The binder covered a surface of a bacterial cyclophilin-like domain-containing protein made mostly of β-strands and their adjoining loops. It was an antibody Fv, with the heavy chain lying across the strands and the light chain reaching a neighbouring aromatic patch. All structures and binding changes described here were computed, and none was measured.

Target sequence: MKDIILHIGDRKIPAVLNDTVAAKDFETRLPFHTAGYDSGIDYCCTAKEGKSDPNERQAGWKNGDINLAGGWFALLYAGEEGSKAYEDLMIIGRLEDVNDLKGLPKAIEITVTAAD

Starting Fv: VH: QVQLVESGGGVVRPGRSLRLSCAASGFTFSSHHMNWVRQAPGKGLEWVAYISFEGRLKYYRDSVKGRFTISRDDSKNTLYLQMNSLRTEDTAVYYCARFRFFFSKNPDDDDDVDVWGLGTTVTVSS VL: DIVMTQSPLSLSVTPGEPASISCRSSQSLLYSFYLNLLDWYLQKPGHSPQLLIYLASNRYSGVPDRFSGSGSGTEYTLKISRVEAEDVGVYYCMQGRTNEPTFGQGTKLEIK

A model of the two together, with the target as the first chain:
Amino acid sequence: MKDIILHIGDRKIPAVLNDTVAAKDFETRLPFHTAGYDSGIDYCCTAKEGKSDPNERQAGWKNGDINLAGGWFALLYAGEEGSKAYEDLMIIGRLEDVNDLKGLPKAIEITVTAAD
Amino acid sequence: QVQLVESGGGVVRPGRSLRLSCAASGFTFSSHHMNWVRQAPGKGLEWVAYISFEGRLKYYRDSVKGRFTISRDDSKNTLYLQMNSLRTEDTAVYYCARFRFFFSKNPDDDDDVDVWGLGTTVTVSS
Amino acid sequence: DIVMTQSPLSLSVTPGEPASISCRSSQSLLYSFYLNLLDWYLQKPGHSPQLLIYLASNRYSGVPDRFSGSGSGTEYTLKISRVEAEDVGVYYCMQGRTNEPTFGQGTKLEIK
Repeated sequence: MKDIILHIGDRKIPAVLNDTVAAKDFETRLPFHTAGYDSGIDYCCTAKEGKSDPNERQAGWKNGDINLAGGWFALLYAGEEGSKAYEDLMIIGRLEDVNDLKGLPKAIEITVTAAD
Repeated sequence: QVQLVESGGGVVRPGRSLRLSCAASGFTFSSHHMNWVRQAPGKGLEWVAYISFEGRLKYYRDSVKGRFTISRDDSKNTLYLQMNSLRTEDTAVYYCARFRFFFSKNPDDDDDVDVWGLGTTVTVSS
Repeated sequence: DIVMTQSPLSLSVTPGEPASISCRSSQSLLYSFYLNLLDWYLQKPGHSPQLLIYLASNRYSGVPDRFSGSGSGTEYTLKISRVEAEDVGVYYCMQGRTNEPTFGQGTKLEIK
């Protein structure tokens, strides 16, 4: 488990990386910069894929999860009730409080840093 | 009246430089990622460069990387493309574009409107 | 890079007849298994491109209902049920799957 900070505008949003292969690989890429848009269920930002273990992929999410799969870095904030229909997610961590995303604009830039 | 207007095209010899400008109006320019797309005479559309709305992320097609620089000045609502070491294969009409948000299912949202300029012509010839 | 391949590259169609254009991508354009990040554009002679279809199958505002899109993953189709003279131009598919969008080669549609 690794504590990280999402820098979005003036906000510093705490999150935690899990111990998946993909999360450990992502940790080696910090500081990480990306940009994207609000989809209505997540903030979906571009990201090149890194190393991952296919056995750690999952169906569905909980709101607050961070997905890194398919060329996307996604902050999932809604839609968990029907999310089991979505397979091959690579959850690498989660936000400490999903409400920290409230009020952000439609377009965002994110810088991800270690919390150290 | 969302609008993008390009300028700065012209005829130059190989190895020279040009700077293209794109003036934006009718929307909050500083809230949008921006792109350059080009089209060589008689050819298809080719994406050239991208800049994020804060200007921290820049992406380029491989054939222009190291020669072209995308930038923005939000105080002037203007997007730029600095084109150095121009080659004959850079000859094209250059479009400034604000792509709609690709994930949106509602393109009537002002933030999701797809906007292109009319283009400015760059000719690189001996 | 995601390579987009259109077929055919040229169409000549009698007014009132249907037309169909295919687009194949070198990688899947699905986002999270539900959005196909594939748009269709029409560029009329002397004009900049204009959006026709977004997310593979949705008509953009003001686009006539004779235009329809379908497909998923790596294969997509644009159909015009009854071609009209104003439909002349070059049709492009574009992937929005990455920050480095790419276009198909274009399909020129002409009236016989």

Numbering runs sequentially along each chain. At the start, CDR-H2 lay against target residues 33–35 and 107–111, CDR-H3 reached from target K106 past Y37 to W72, and CDR-L1 sat near target D42, W72 and Y86. Each trial was compared with the parent sequence, meaning the best design up to that point.

## Trial 1: heavy 53

When heavy F53L was introduced into the starting sequence, predicted binding improved greatly. This CDR-H2 leucine still lay against target A107 and I108, though no longer against E109. Nearby, heavy E54 gained a hydrogen bond to the target G9 backbone, and heavy R56 met target H33. The smaller side chain may have let the loop settle more comfortably. This became the parent sequence.

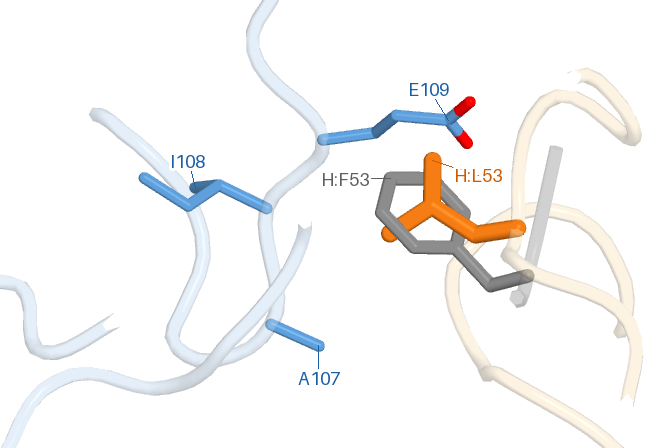
Heavy F53L beside target A107, I108 and E109, with the old side chain gray, the new one orange and target residues blue. The close-ups each come from a single predicted structure, whose polar contacts are dashed; the text goes by what most predictions agree on, which may be fewer bonds.

## Trial 2: heavy 52

When heavy S52P was introduced, the modelled complex was much weaker. The serine had hydrogen-bonded to target E109. Proline lacks that hydroxyl and restricts the backbone, either of which could matter, but the variant could not be placed reliably enough to read its contacts.

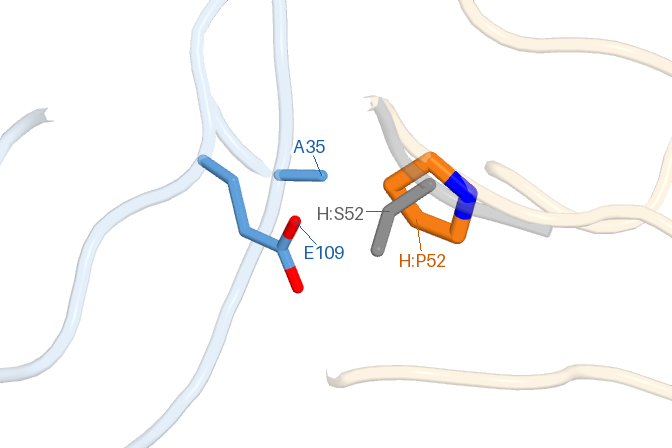
Heavy S52P with target A35 and E109.

## Trial 3: light 31, 34 and 97

Light Y31R+Y34F+R97I brought predicted binding down relative to the parent sequence. Light R31 replaced a hydrogen bond to target D42 with a salt bridge, while light F34 only grazed target Y86. Light I97 stayed against target W72 but lost the hydrogen bond to the G70 backbone. The new charge pair apparently did not cover the losses.

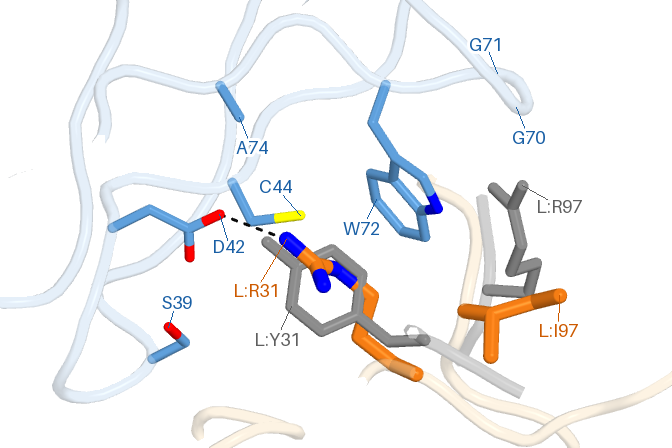
Light Y31R+R97I around target D42, C44, G70 and W72.

## Trial 4: heavy 100 and light 32

With heavy R100L + light S32M, the complex was predicted to form more readily. Light residue 32 moved from target Y86 to W61 and L89, hydrophobic partners that suit a long, flexible methionine. Heavy residue 100 made little contact either way, although neighbouring heavy F101 gained a backbone hydrogen bond to target K106. Neither mutation was tested alone, and both were carried forward.

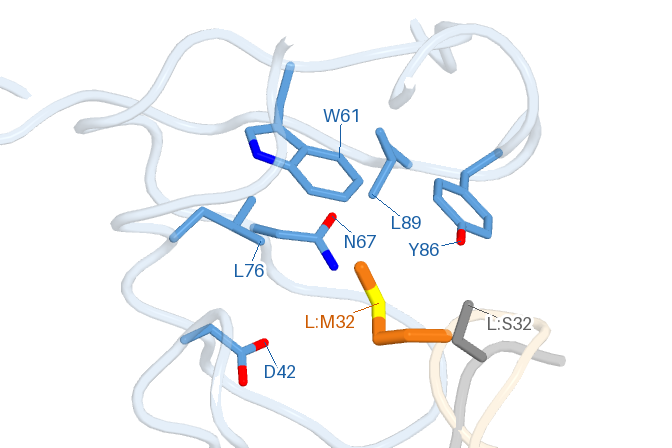
Light S32M among target W61, L76, Y86 and L89.

## Trial 5: heavy 100 and 102

When heavy L100R+F102P went into the parent sequence, computed binding held steady. Heavy R100 found no lasting partner, and heavy P102 kept target Y37 while giving up S39 and C44. Gains elsewhere, including heavy F101 against target K106 and A107, may have compensated. The parent sequence was retained.

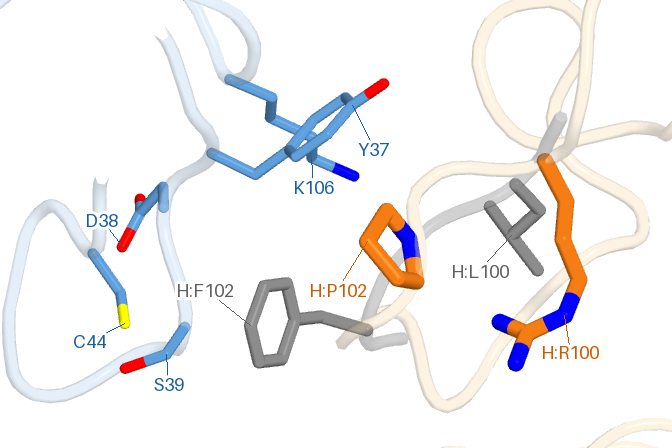
Heavy L100R+F102P near target Y37, S39, C44 and K106.

## Trial 6: heavy 101 and light 33

With heavy F101N + light F33W in place, the predicted complex was weaker. Heavy N101 still touched target Y37 but lacked the backbone hydrogen bond to K106, and heavy F102 came away from target S39 and C44. Light W33 rested on target Y86 as phenylalanine had, so the larger ring found no new partner.

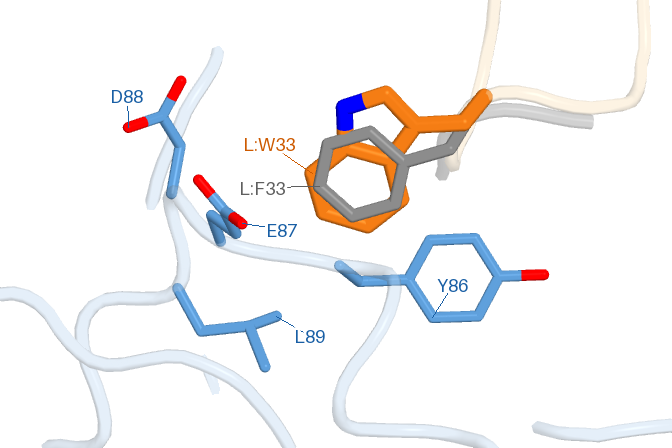
Light F33W beside target Y86, E87, D88 and L89.

## Trial 7: heavy 33 and light 97

Heavy H33A + light R97Y sent predicted binding far below that of the parent sequence. The CDR-H1 histidine had hydrogen-bonded to the backbones of target G36 and I108 while touching Y37 and A107. Alanine kept almost none of this. Light Y97 preserved the bond to target G70 and added one to W72, which makes the missing histidine the likelier cause.

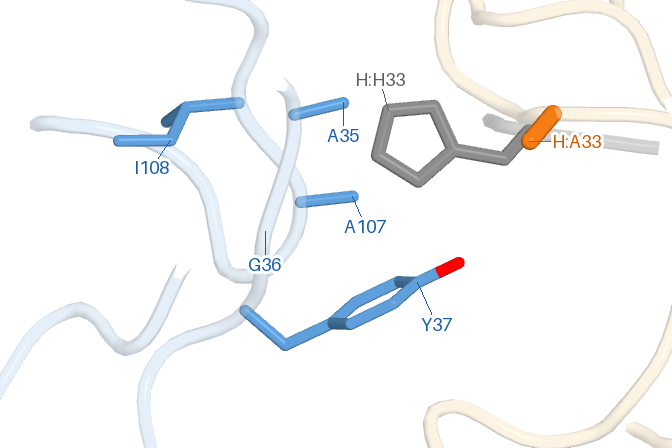
Heavy H33A with target G36, Y37, A107 and I108.

## Trial 8: heavy 101

With heavy F101N alone, the complex was expected to form less readily. The backbone hydrogen bond to target K106 disappeared again, as did the contact between heavy F102 and target S39. In this loop, asparagine was therefore unfavorable even without the light-chain mutation of trial 6.

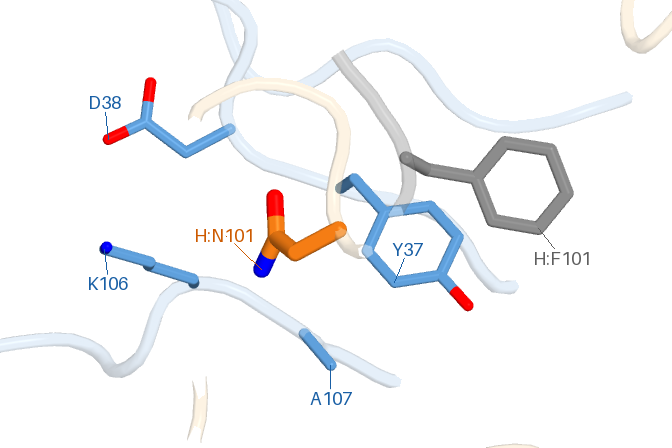
Heavy F101N with target Y37, D38, K106 and A107.

## Trial 9: heavy 100, 101 and 102

When heavy L100R+F101N+F102P was introduced, predicted binding improved. Heavy N101 now hydrogen-bonded to the target D38 backbone, heavy P102 lay against target Y37, and heavy F103 gained contacts with target Y37 and C44.

The parts had been neutral in trial 5 and unfavorable in trial 8, so the value of asparagine depended on its neighbours. Proline may have shaped CDR-H3 so that the amide could reach the target backbone, though a role for the restored arginine cannot be excluded. This became the parent sequence.

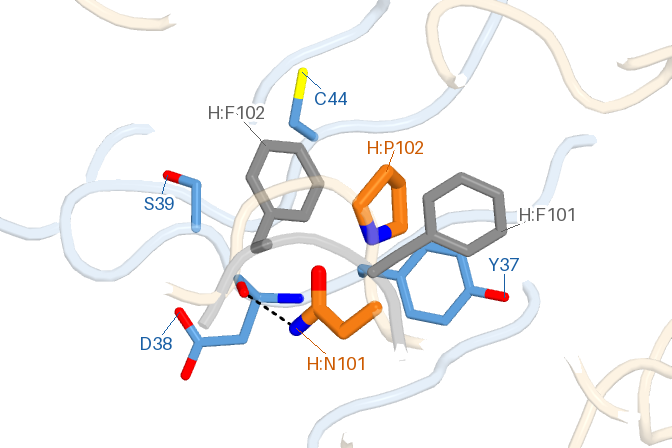
Heavy F101N+F102P against target Y37, D38, S39 and C44.

## Trial 10: heavy 56 and 102

When heavy R56Q+P102F was introduced, the computed complex was weaker. Heavy Q56 remained well engaged, hydrogen-bonding to target H33 and keeping its backbone bond to E109. Heavy F102, however, made no stable contact where proline had touched target Y37. That fits a preference for proline in this loop without isolating it.

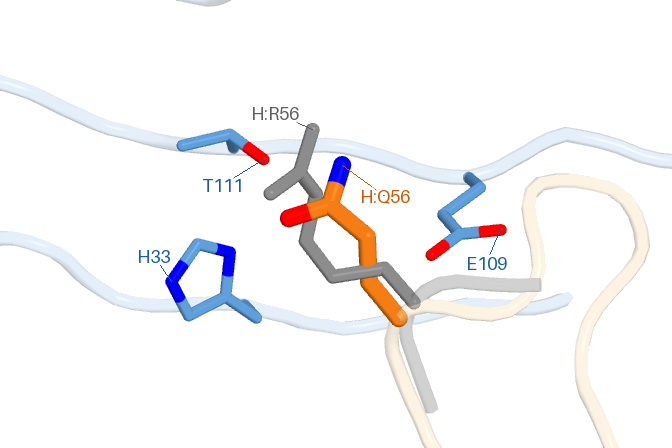
Heavy R56Q near target H33, E109 and T111.

## Trial 11: heavy 100 and 103

Heavy R100S+F103N lowered predicted binding against the parent sequence. Heavy residue 100 stayed at the fringe of the interface. Heavy F103 had spanned target Y37, S39, C44 and W72, whereas asparagine reached only S39, bonding to its backbone. That bond was probably a poor exchange for broad aromatic packing.

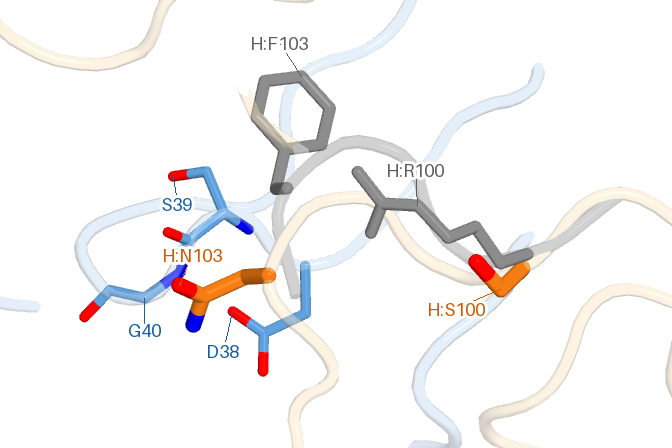
Heavy R100S+F103N near target D38, S39 and G40, with the old binder laid onto the new pose.

## Trial 12: heavy 54 and 101

With heavy E54K+N101V, the complex was predicted to form far less readily. Lysine removed a like-charge pairing with target E109, which looks attractive on paper, but it formed no salt bridge and lost the bond to the target G9 backbone. Valine touched target Y37 and K106 but lost the bond to the D38 backbone. Together, those hydrogen bonds seem to have outweighed the charge relief.

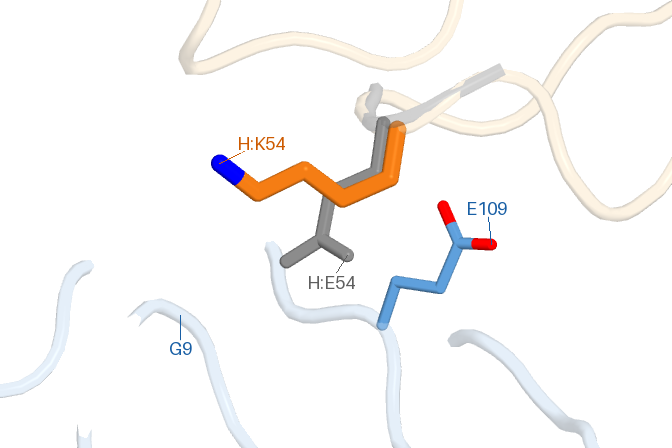
Heavy E54K with target G9 and E109.

## Trial 13: heavy 53 and 103

When heavy L53I+F103I went into the parent sequence, modelled binding declined. Heavy I53 kept its packing partners but lost the backbone hydrogen bond to target E109. Heavy I103 picked up target D38 and no longer reached W72. Both positions stayed hydrophobic, which suggests that shape and reach mattered too.

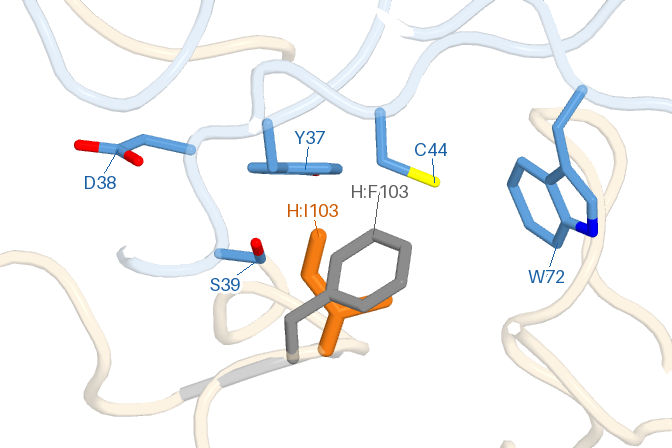
Heavy F103I among target Y37, D38, S39, C44 and W72.

## Trial 14: light 33

When light F33I was introduced, the predicted complex was about as tight as before. Isoleucine kept target Y86 and let go of A85, while light Y34 also came against target Y86. An aromatic ring appeared dispensable here, but the mutation was not carried forward.

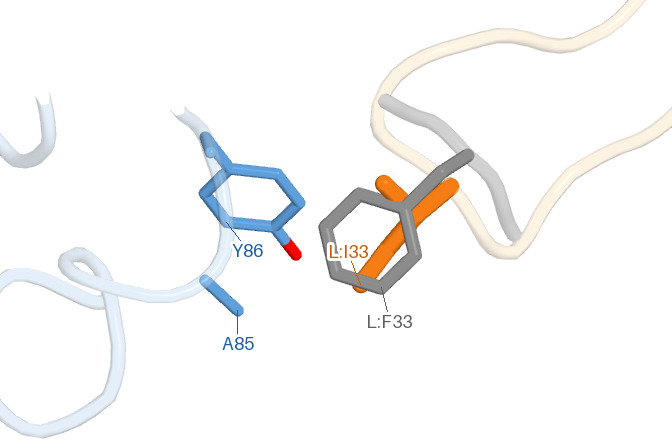
Light F33I beside target A85 and Y86.

## Trial 15: heavy 103 and light 33

Heavy F103Y + light F33V left predicted binding essentially flat. Tyrosine preserved the packing against target Y37, S39 and C44 and hydrogen-bonded to W72, while valine still touched target Y86. Each seemed an adequate substitute, and the parent sequence stayed unchanged.

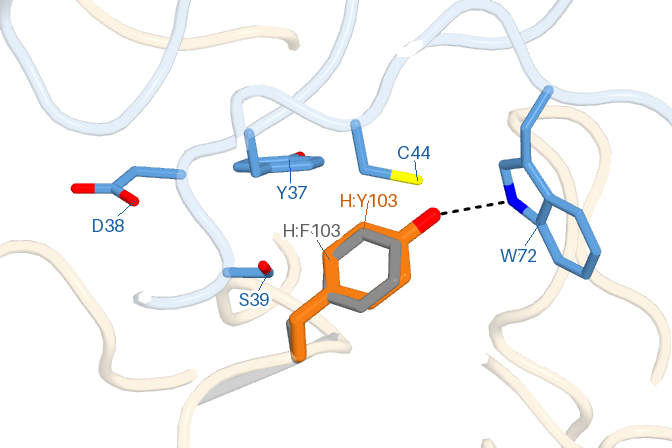
Heavy F103Y among target Y37, S39, C44 and W72.

## Trial 16: heavy 33, 53 and 101

With heavy H33S+L53F+N101V, the complex was expected to form much less readily. Serine did not reproduce the histidine's bonds to the target G36 and I108 backbones. Phenylalanine lost the backbone bond to target E109, and valine the bond to target D38. Heavy E54 also parted from target G9, mirroring trial 1. Any of these losses could have contributed.

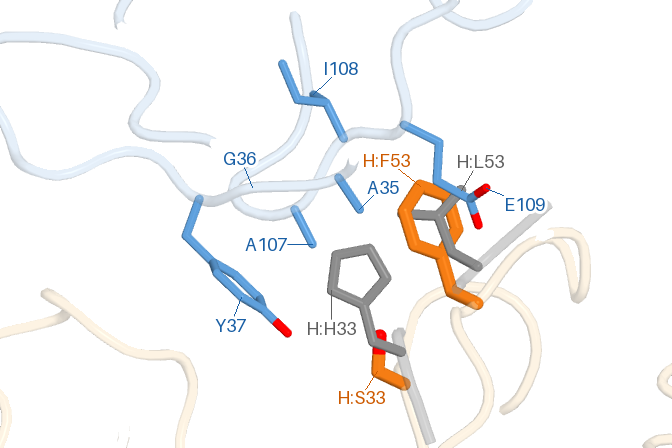
Heavy H33S+L53F near target G36, Y37, A107, I108 and E109.

## Trial 17: heavy 50 and light 31

When heavy Y50I + light Y31I was introduced, predicted binding fell sharply. Light I31 kept target W72 but lost both the hydrogen bond to D42 and the contact with C44. Heavy Y50 had only brushed target A35, and isoleucine there had no consistent partner. The visible losses were mainly in the light chain, although heavy Y50 may have supported nearby loops.

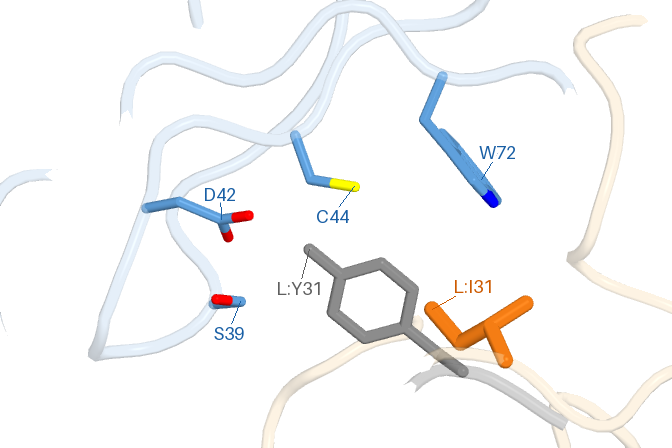
Light Y31I with target S39, D42, C44 and W72.

## The best design and the target's preferences

The sequence from trial 9 ranked best, with predicted binding far better than at the start. It carried heavy F53L+F101N+F102P and light S32M.

Final Fv: VH: QVQLVESGGGVVRPGRSLRLSCAASGFTFSSHHMNWVRQAPGKGLEWVAYISLEGRLKYYRDSVKGRFTISRDDSKNTLYLQMNSLRTEDTAVYYCARFRNPFSKNPDDDDDVDVWGLGTTVTVSS VL: DIVMTQSPLSLSVTPGEPASISCRSSQSLLYMFYLNLLDWYLQKPGHSPQLLIYLASNRYSGVPDRFSGSGSGTEYTLKISRVEAEDVGVYYCMQGRTNEPTFGQGTKLEIK

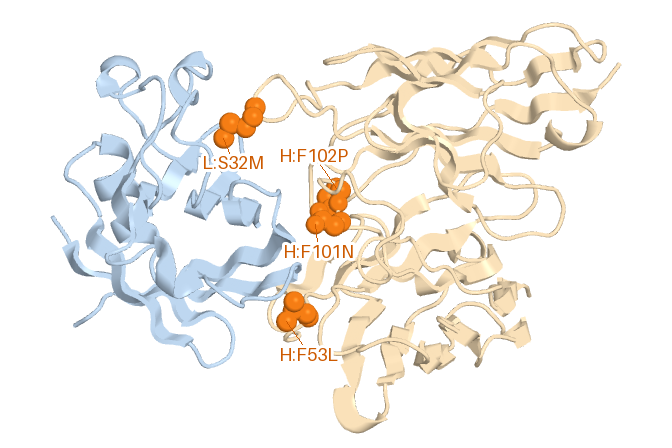
The final complex, with the target pale blue, the binder pale orange and side chains that differ from the start as orange spheres.

The predictions favored polar side chains that hydrogen-bond to exposed target backbone: heavy H33 to target G36 and I108, heavy E54 to target G9, light R97 to target G70, and heavy N101 to target D38. That asparagine helped only when flanked by heavy R100 and P102. Along target A107–E109, they favored leucine over phenylalanine at heavy 53 and serine over proline at heavy 52. Heavy D109 and D112 formed salt bridges with target K106, but were never varied.

Around target C44 and W72, the preferred designs had an aromatic ring at heavy 103 and a tyrosine at light 31 that also bonded to target D42. Methionine at light 32 arrived as part of a favorable pair, while light 33 tolerated smaller hydrophobic residues.

The predictions argued against proline at heavy 52 and against combinations that shrank heavy H33, reversed the charge of heavy E54, or removed the ring at heavy 103 or light 31. Most of that evidence came from grouped mutations, so it supports preserving these contacts together more firmly than it ranks any one of them.